Designing an antibody against a DUF1456 family protein

A tyrosine on a strand near the C-terminus marks this site on a DUF1456 family protein from Moraxellaceae. Both chains of the starting antibody Fv, heavy (HC) and light (LC), touch it.

Target sequence: MNNNYIFQRLLATFDLSRDHELTAKVFELGGQRSEVSKSLVKAWRTHDVSSRYYKPMRDDALESFLDGLQEASKQGLITIYINEGSDD

Starting antibody: VH: QVQLVESGGGVVQPGRSLRLSCAASGFGFSIAYMHWVRQAPGKGLEWVAVMRYDGDKKDYVDSVKGRFTISRDNSKNTLYLQMNRLRAEDTAVYYCARSDYVISLKFKGGRILSVDVWGQGTTVTVSS VL: DIQMTQSPSSLSASVGDRVTITCRASQGIGNRFGWYQQKPGKAPKRLIYATKRLESGVPSRFSGSGSGTEFTLTISSVQPEDFVTYYCLQNKSSPYTFGGGTKVEIK

The predicted pose of the binder on its target:
Amino acid sequence: MNNNYIFQRLLATFDLSRDHELTAKVFELGGQRSEVSKSLVKAWRTHDVSSRYYKPMRDDALESFLDGLQEASKQGLITIYINEGSDD
Amino acid sequence: QVQLVESGGGVVQPGRSLRLSCAASGFGFSIAYMHWVRQAPGKGLEWVAVMRYDGDKKDYVDSVKGRFTISRDNSKNTLYLQMNRLRAEDTAVYYCARSDYVISLKFKGGRILSVDVWGQGTTVTVSS
Amino acid sequence: DIQMTQSPSSLSASVGDRVTITCRASQGIGNRFGWYQQKPGKAPKRLIYATKRLESGVPSRFSGSGSGTEFTLTISSVQPEDFVTYYCLQNKSSPYTFGGGTKVEIK
């Protein structure tokens, strides 16, 4: 299990897998100093280290994403609930 | 802490224009979908427009299409509504509003936009 | 467009009464539905999102139910501060549409 795998699972959980621009803005909210491009976010979704598209995600980048999610939640931008049955 | 403050309302004659502003603070404005909602005197709420967090996409209620333009400046944390060719029926309190992303944890699925934060409104009166 | 029919348009109640307000959507909207409260001269506030999820800080006497096309807001024991106006909102697709509102008045 690597950081890219963890990141991919977080993206799926928060329904960010198909919105790389919003994902990059979450990094920004988490204090990421350098610009996180949507192409880089897409590369970090590649968790198979044997893939030619694999770019390893560093610990500090994953931490910034988690900080961004936490800050977004603190600001009320994310509201999470547990489905009870067929709510959707 | 999360705050939306509208301005730019006033009294104008039919056919004239106004530009409303909404100053946002206390949240990552460039992440949020933003809305305008209006309420005519003594009447119910009417949703007017939405703009995507990056300004890329927008939509309007049919009665304002072609006359109103929603826009945003993420560097200034400000949402705008340009209102052209104003009519008497546009007379209302105009609210700036934020939506959050509502996410279900039980199933992977879409993010739902739900209006969660409102400004106090700015009044537009269109009369001769 | 999705029309929201809210009923009743007004009702009278005494403190402690159970109050029920209904909205009907013109087509299925899943759970993409919420309830808003508006006090006179104030902006609306969200009470309920995703049909039955209570906003933080909203008293537990408020509850939401329904699915698809029929939705209900219930106040189990109405309090003096609850004699205000309530709106439903569908947020499945733009244009988002509010119900016509229900004014809850003291008897």

That tyrosine is the target's Tyr81. The antibody's CDR-H3 loop pairs with its strand through backbone hydrogen bonds, while CDR-H1 rests against helices carrying target Leu22, Lys25 and Gln75.

Numbering runs sequentially along each chain rather than following an antibody scheme. All structures and shifts in binding described here are computed, and none has been checked by experiment.

Trial 1. Q: What does HC I31F/S104A do to the starting design? A: It is predicted to bind more tightly and becomes the current lead. In CDR-H1, Phe31 keeps the isoleucine's contacts and adds target Val26 and Leu77, suggesting that the ring fills this hydrophobic patch better. HC Ala104 gives up a hydrogen bond to target Asn83, but the HC Leu105 backbone gains one. Either substitution could be responsible.

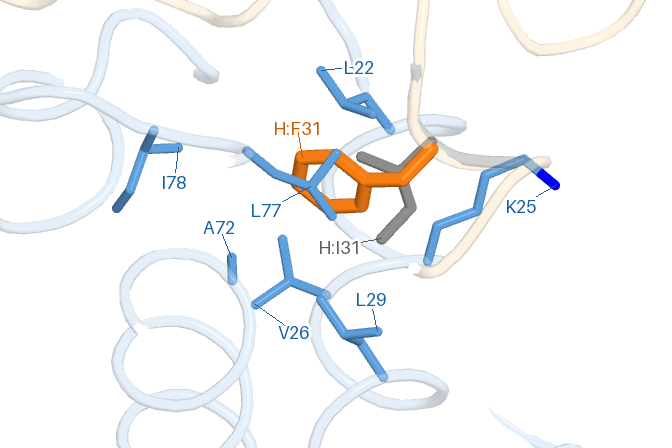
HC I31F near target Leu22, Val26 and Leu77, with the old side chain gray, the new one orange and target residues blue. In every panel, a dashed line is a polar contact in that particular model; the text follows the consensus of the predictions, so the two can differ.

Trial 2. Q: How does HC G26M/G28F/F107L compare? A: Predicted affinity is higher, and all three substitutions carry forward. HC Phe28 retains the backbone hydrogen bond to target Gln75 and lays its ring against Lys25, Glu28 and Leu29, a plausible source of the gain. HC Met26 makes no lasting contact, and HC Leu107 still touches target Asn83 but leaves Glu84.

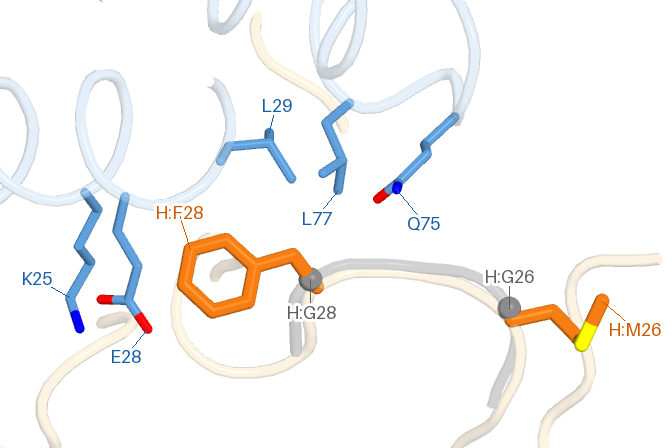
HC G28F and G26M with target Lys25, Glu28, Leu29 and Gln75.

Trial 3. Q: What comes of HC A104M/K106N in CDR-H3? A: Predicted binding is about the same, so the current lead stays. HC Met104 adds contact with target Asn83, while HC Asn106 trades target Ile82 for a hydrogen bond to the Asn83 backbone. HC Ser30 loses its backbone bond to target Lys25, which may offset those gains.

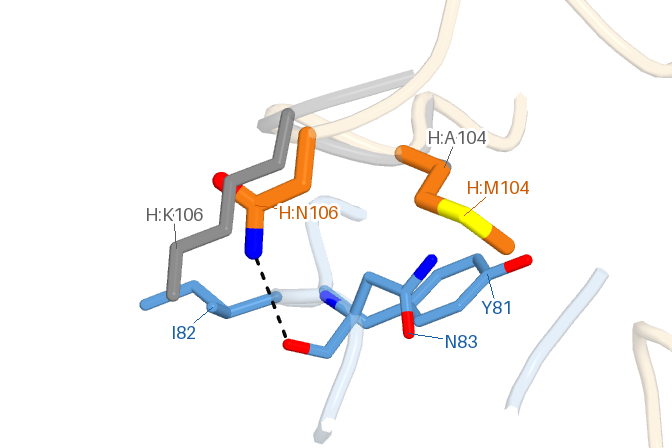
HC A104M and K106N beside target Tyr81, Ile82 and Asn83.

Trial 4. Q: How does HC S30N/V102W/K106H fare? A: It underperforms badly in silico, with no reliable bound structure. In the current lead, HC Ser30 hydrogen-bonds to target Lys25, and HC Val102 and Lys106 touch target Tyr81 and Ile82. Tryptophan might crowd the strand, but there are no new contacts to check that against.

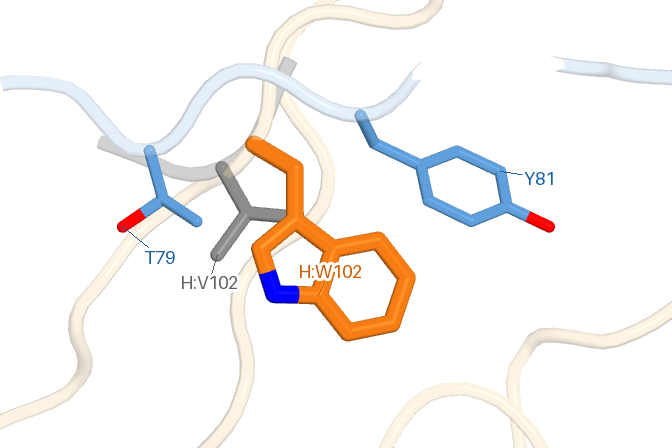
HC V102W beside target Thr79 and Tyr81.

Trial 5. Q: What is the effect of HC I103L/R111I? A: It is predicted to diminish binding sharply. HC Leu103 preserves the strand pairing and even adds contact with target Leu16 and Ile78. The likelier cause is HC Ile111, which loses the arginine's hydrogen bonds to target Asp15 and salt bridge to Asp19. A hydrocarbon side chain offers this acidic loop little.

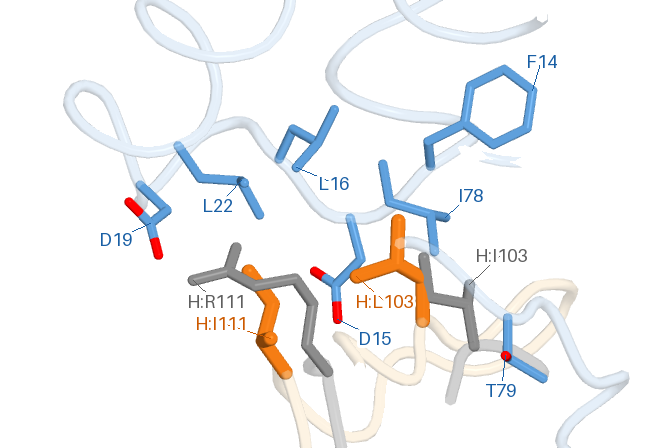
HC I103L and R111I with target Phe14, Asp15, Asp19 and Ile78.

Trial 6. Q: And HC I103H/K106F? A: Predicted affinity is far lower, and the antibody cannot be placed with confidence. HC Ile103 had rested on target Phe14, and HC Lys106 on target Ile82. A polar histidine may suit the Phe14 surface poorly, though the two substitutions cannot be separated.

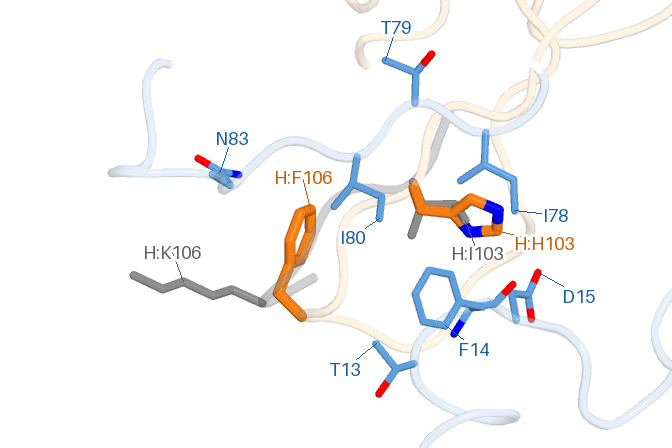
HC I103H and K106F, overlaid on the earlier design's pose, near target Phe14, Ile80 and Asn83.

Trial 7. Q: What happens with HC F28Y/Y101G plus LC Y49F? A: The variant is predicted to bind much more weakly, and its pose is uncertain. Glycine removes the HC Tyr101 ring that covered target Leu22 and may loosen the paired backbone. The other substitutions add a hydroxyl to a ring that met target Leu29 and remove one from a ring that met Thr79, with unknown effects.

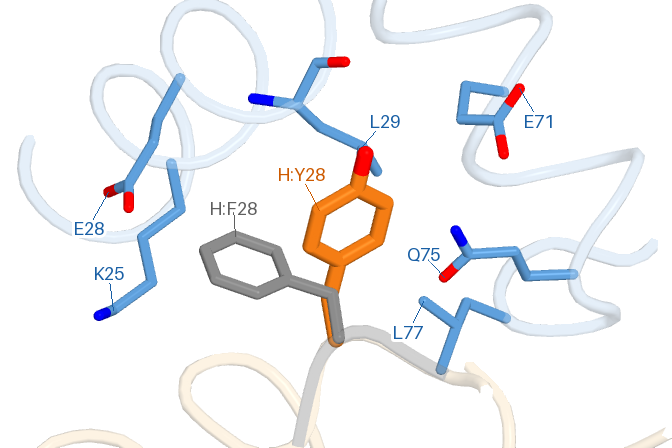
HC F28Y, overlaid on the earlier design's pose, near target Lys25, Glu28 and Leu29.

Trial 8. Q: Where does HC L107K/G110R land? A: It outperforms the current lead in silico and replaces it. HC Arg110 reaches the target's terminal Asp88 and hydrogen-bonds to its backbone, where glycine had only grazed Asp15. HC Gly109 also gains a backbone bond to target Ala12. These additions seem to outweigh any repulsion at HC Lys107, which leaves target Asn83 and sits near the positive Arg9.

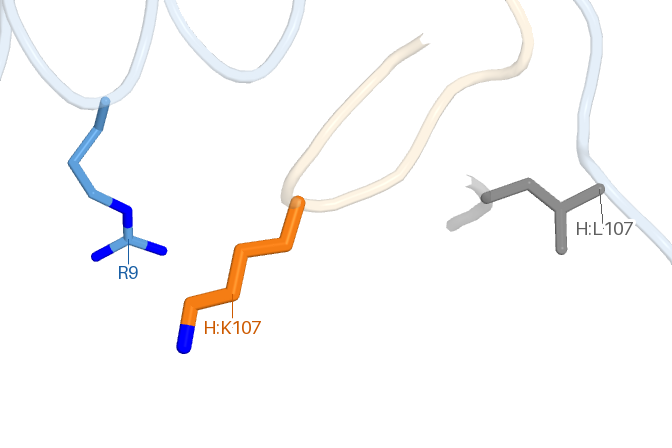
HC L107K near target Arg9, with the old binder overlaid on the new pose.

Trial 9. Q: What does HC D100F/L105Q do? A: Predicted affinity falls steeply, and no dependable complex emerges. Phenylalanine cannot reproduce the side-chain hydrogen bond from HC Asp100 to target Thr79, and glutamine puts a polar group where HC Leu105 met target Ile80. Either could upset the strand pairing.

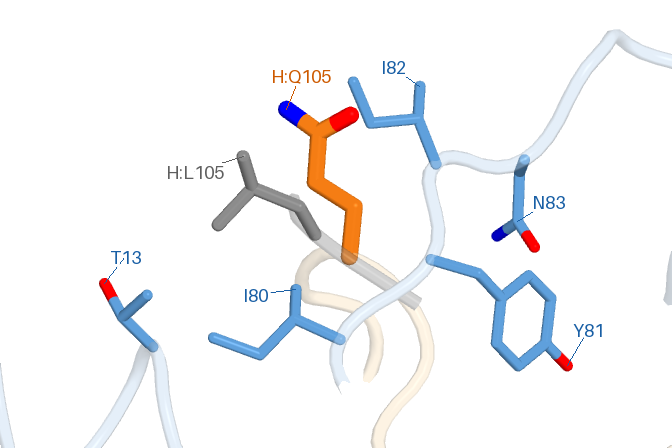
HC L105Q with target Ile80, Tyr81 and Ile82.

Trial 10. Q: How about HC R98L/R110N? A: It underperforms by a wide margin in silico, leaving no trustworthy pose to inspect. HC Arg98 had hydrogen-bonded to the backbone of target Gln75 and Gly76, and HC Arg110 to that of target Asp88. Leucine's side chain has no donor, and asparagine may be too short.

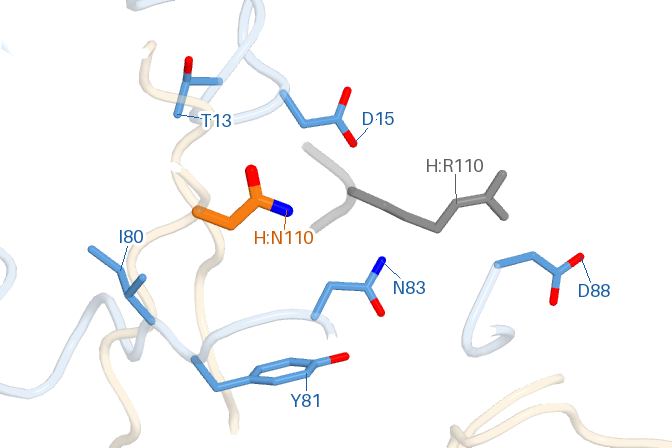
HC R110N, overlaid on the earlier design's pose, with target Asp15, Asn83 and Asp88.

Trial 11. Q: What follows from HC D100E/R111Y? A: The pair is predicted to diminish binding greatly. HC Glu100 keeps its hold on target Leu77 and Thr79 and adds a bond to the Thr79 backbone. HC Tyr111 still touches target Asp15 but loses the hydrogen bonds to Phe14 and Asp15 and the salt bridge to Asp19. Suspicion again falls on the missing arginine.

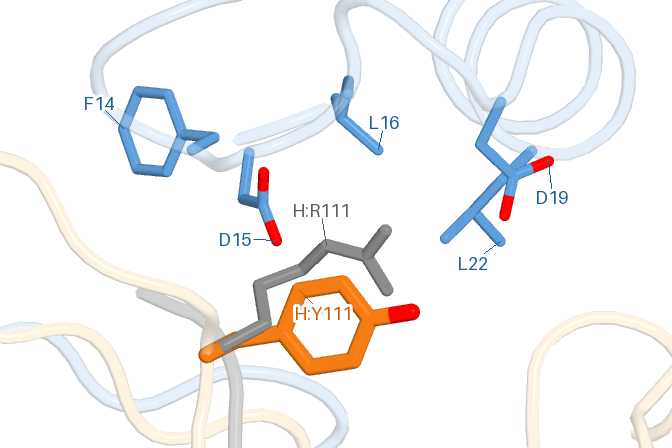
HC R111Y with target Phe14, Asp15 and Asp19.

Trial 12. Q: How does HC D100T/L105V compare? A: It is roughly level in silico and is not carried forward. HC Thr100 still hydrogen-bonds to target Thr79 and swaps packing on Leu77 for bonds to the nearby backbone. HC Val105 keeps the leucine's contacts with target Ile80 and Tyr81. Both positions appear to tolerate substitutions that preserve their roles.

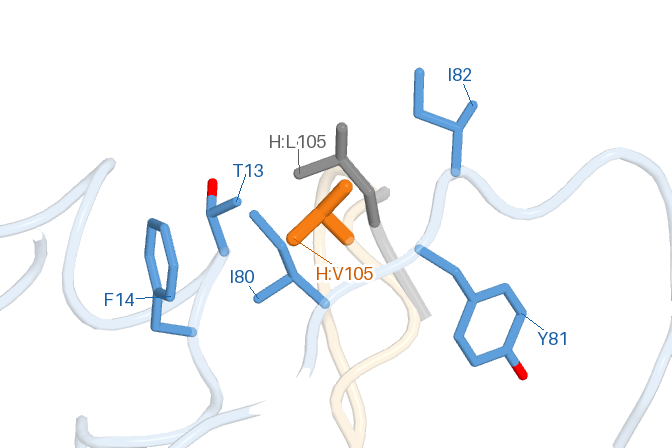
HC L105V with target Phe14, Ile80 and Tyr81.

Trial 13. Q: What does HC F28I/S30A do in CDR-H1? A: Predicted affinity is much lower. HC Ile28 keeps target Leu29 and the backbone bond to Gln75 but no longer covers Lys25 or Glu28. HC Ala30 lacks the hydroxyl that bonded to target Lys25. Together they probably loosen the grip on this helix.

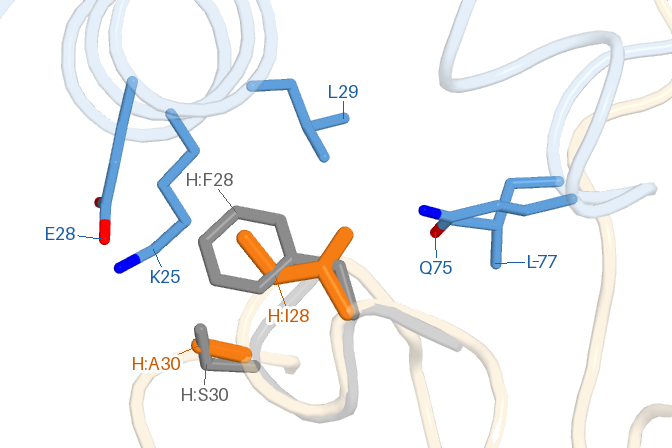
HC F28I and S30A near target Lys25, Glu28 and Leu29.

Trial 14. Q: How does HC L105V/R111I with LC R53Q fare? A: It is predicted to bind far more weakly. HC Val105 adds contacts with target Ile82 and Asn83 and was tolerated in trial 12, so the lost arginines are likelier causes. HC Ile111 merely touches target Asp15, with no salt bridge to Asp19. In CDR-L2, Gln53 stays on target Tyr81 but loses the bonds to Ile82 and Glu84.

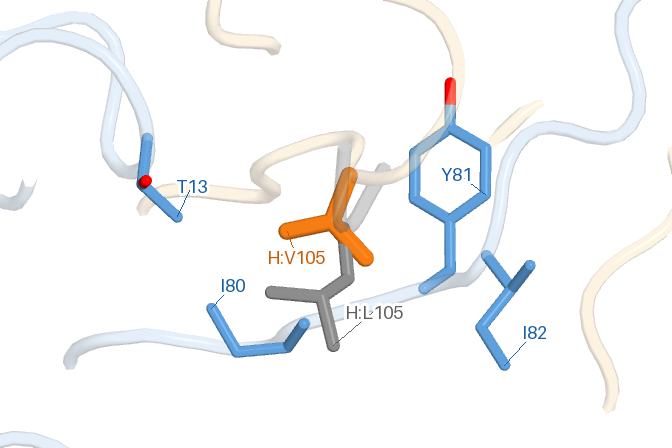
HC L105V with target Thr13, Ile80, Tyr81 and Ile82.

Trial 15. Q: What about HC Y101S with LC Y49F? A: It underperforms heavily in silico. HC Ser101 keeps the backbone pairing with target Leu77 and Thr79 but loses Leu22, while LC Phe49, in the framework, slips out of steady contact with target Thr79. Backbone pairing alone appears insufficient. Since trial 7 also altered both tyrosines, neither can be singled out.

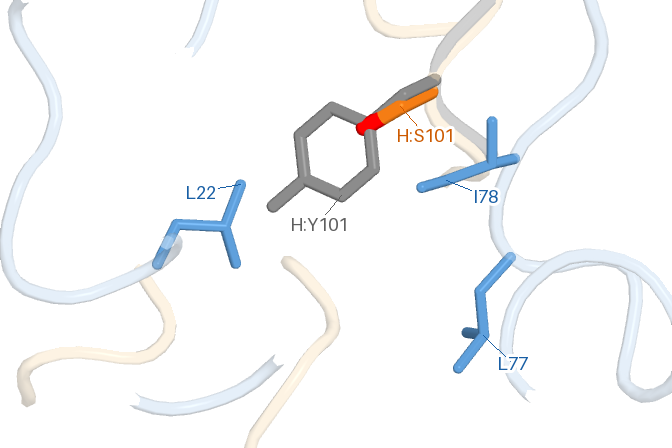
HC Y101S near target Leu22, Leu77 and Ile78.

Trial 16. Q: What is the effect of HC F31V with LC R53L? A: Predicted affinity is lower, so the current lead stays. The smaller HC Val31 no longer reaches target Val26, Ala72 or Ile78. LC Leu53 still touches target Tyr81 but gives up the hydrogen bond to Ile82 and the salt bridge to Glu84. Both losses may contribute.

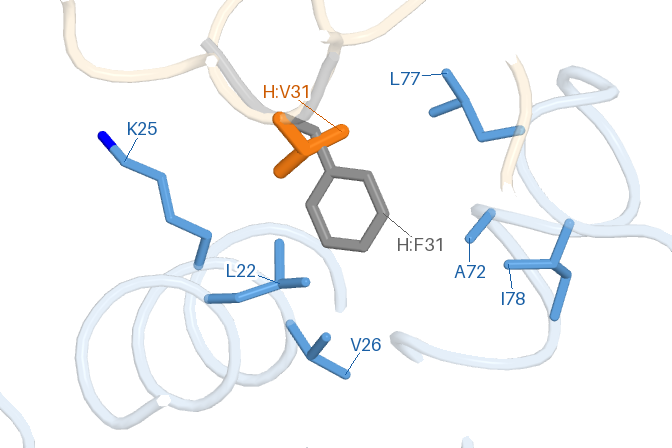
HC F31V with target Leu22, Val26, Ala72 and Ile78.

The best design comes from trial 8. It carries HC G26M/G28F/I31F/S104A/F107K/G110R with an unchanged LC, and is predicted to bind far more tightly than the start.

Final antibody: VH: QVQLVESGGGVVQPGRSLRLSCAASMFFFSFAYMHWVRQAPGKGLEWVAVMRYDGDKKDYVDSVKGRFTISRDNSKNTLYLQMNRLRAEDTAVYYCARSDYVIALKKKGRRILSVDVWGQGTTVTVSS VL: DIQMTQSPSSLSASVGDRVTITCRASQGIGNRFGWYQQKPGKAPKRLIYATKRLESGVPSRFSGSGSGTEFTLTISSVQPEDFVTYYCLQNKSSPYTFGGGTKVEIK

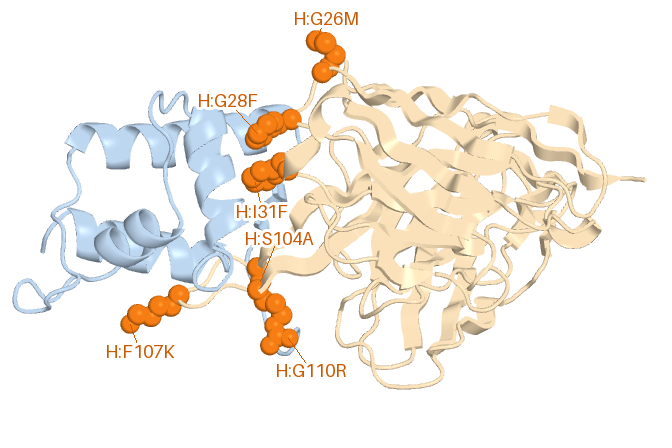
The final complex, with the target pale blue, the antibody pale orange and side chains that differ from the start as orange spheres.

What does this target want? The predictions favor a CDR-H3 whose backbone pairs with target Leu77, Thr79 and Tyr81, supported by a hydrogen-bonding side chain at HC 100 and aliphatic ones at HC 102, 103 and 105. Against the helices, they favor phenylalanines at HC 28 and 31, with HC Ser30 bonding to target Lys25. Arginines suit the acidic loops and exposed backbone, most consistently HC Arg111 at target Asp15 and Asp19, and probably also HC Arg98, HC Arg110 and LC Arg53. HC 104 and 107 appear more permissive.

The predictions argue against neutralizing those arginines, shrinking the CDR-H1 rings, replacing HC Tyr101 and LC Tyr49 together, or putting bulky or polar groups at the aliphatic strand positions. Because every trial combines substitutions, each single-position preference remains an inference.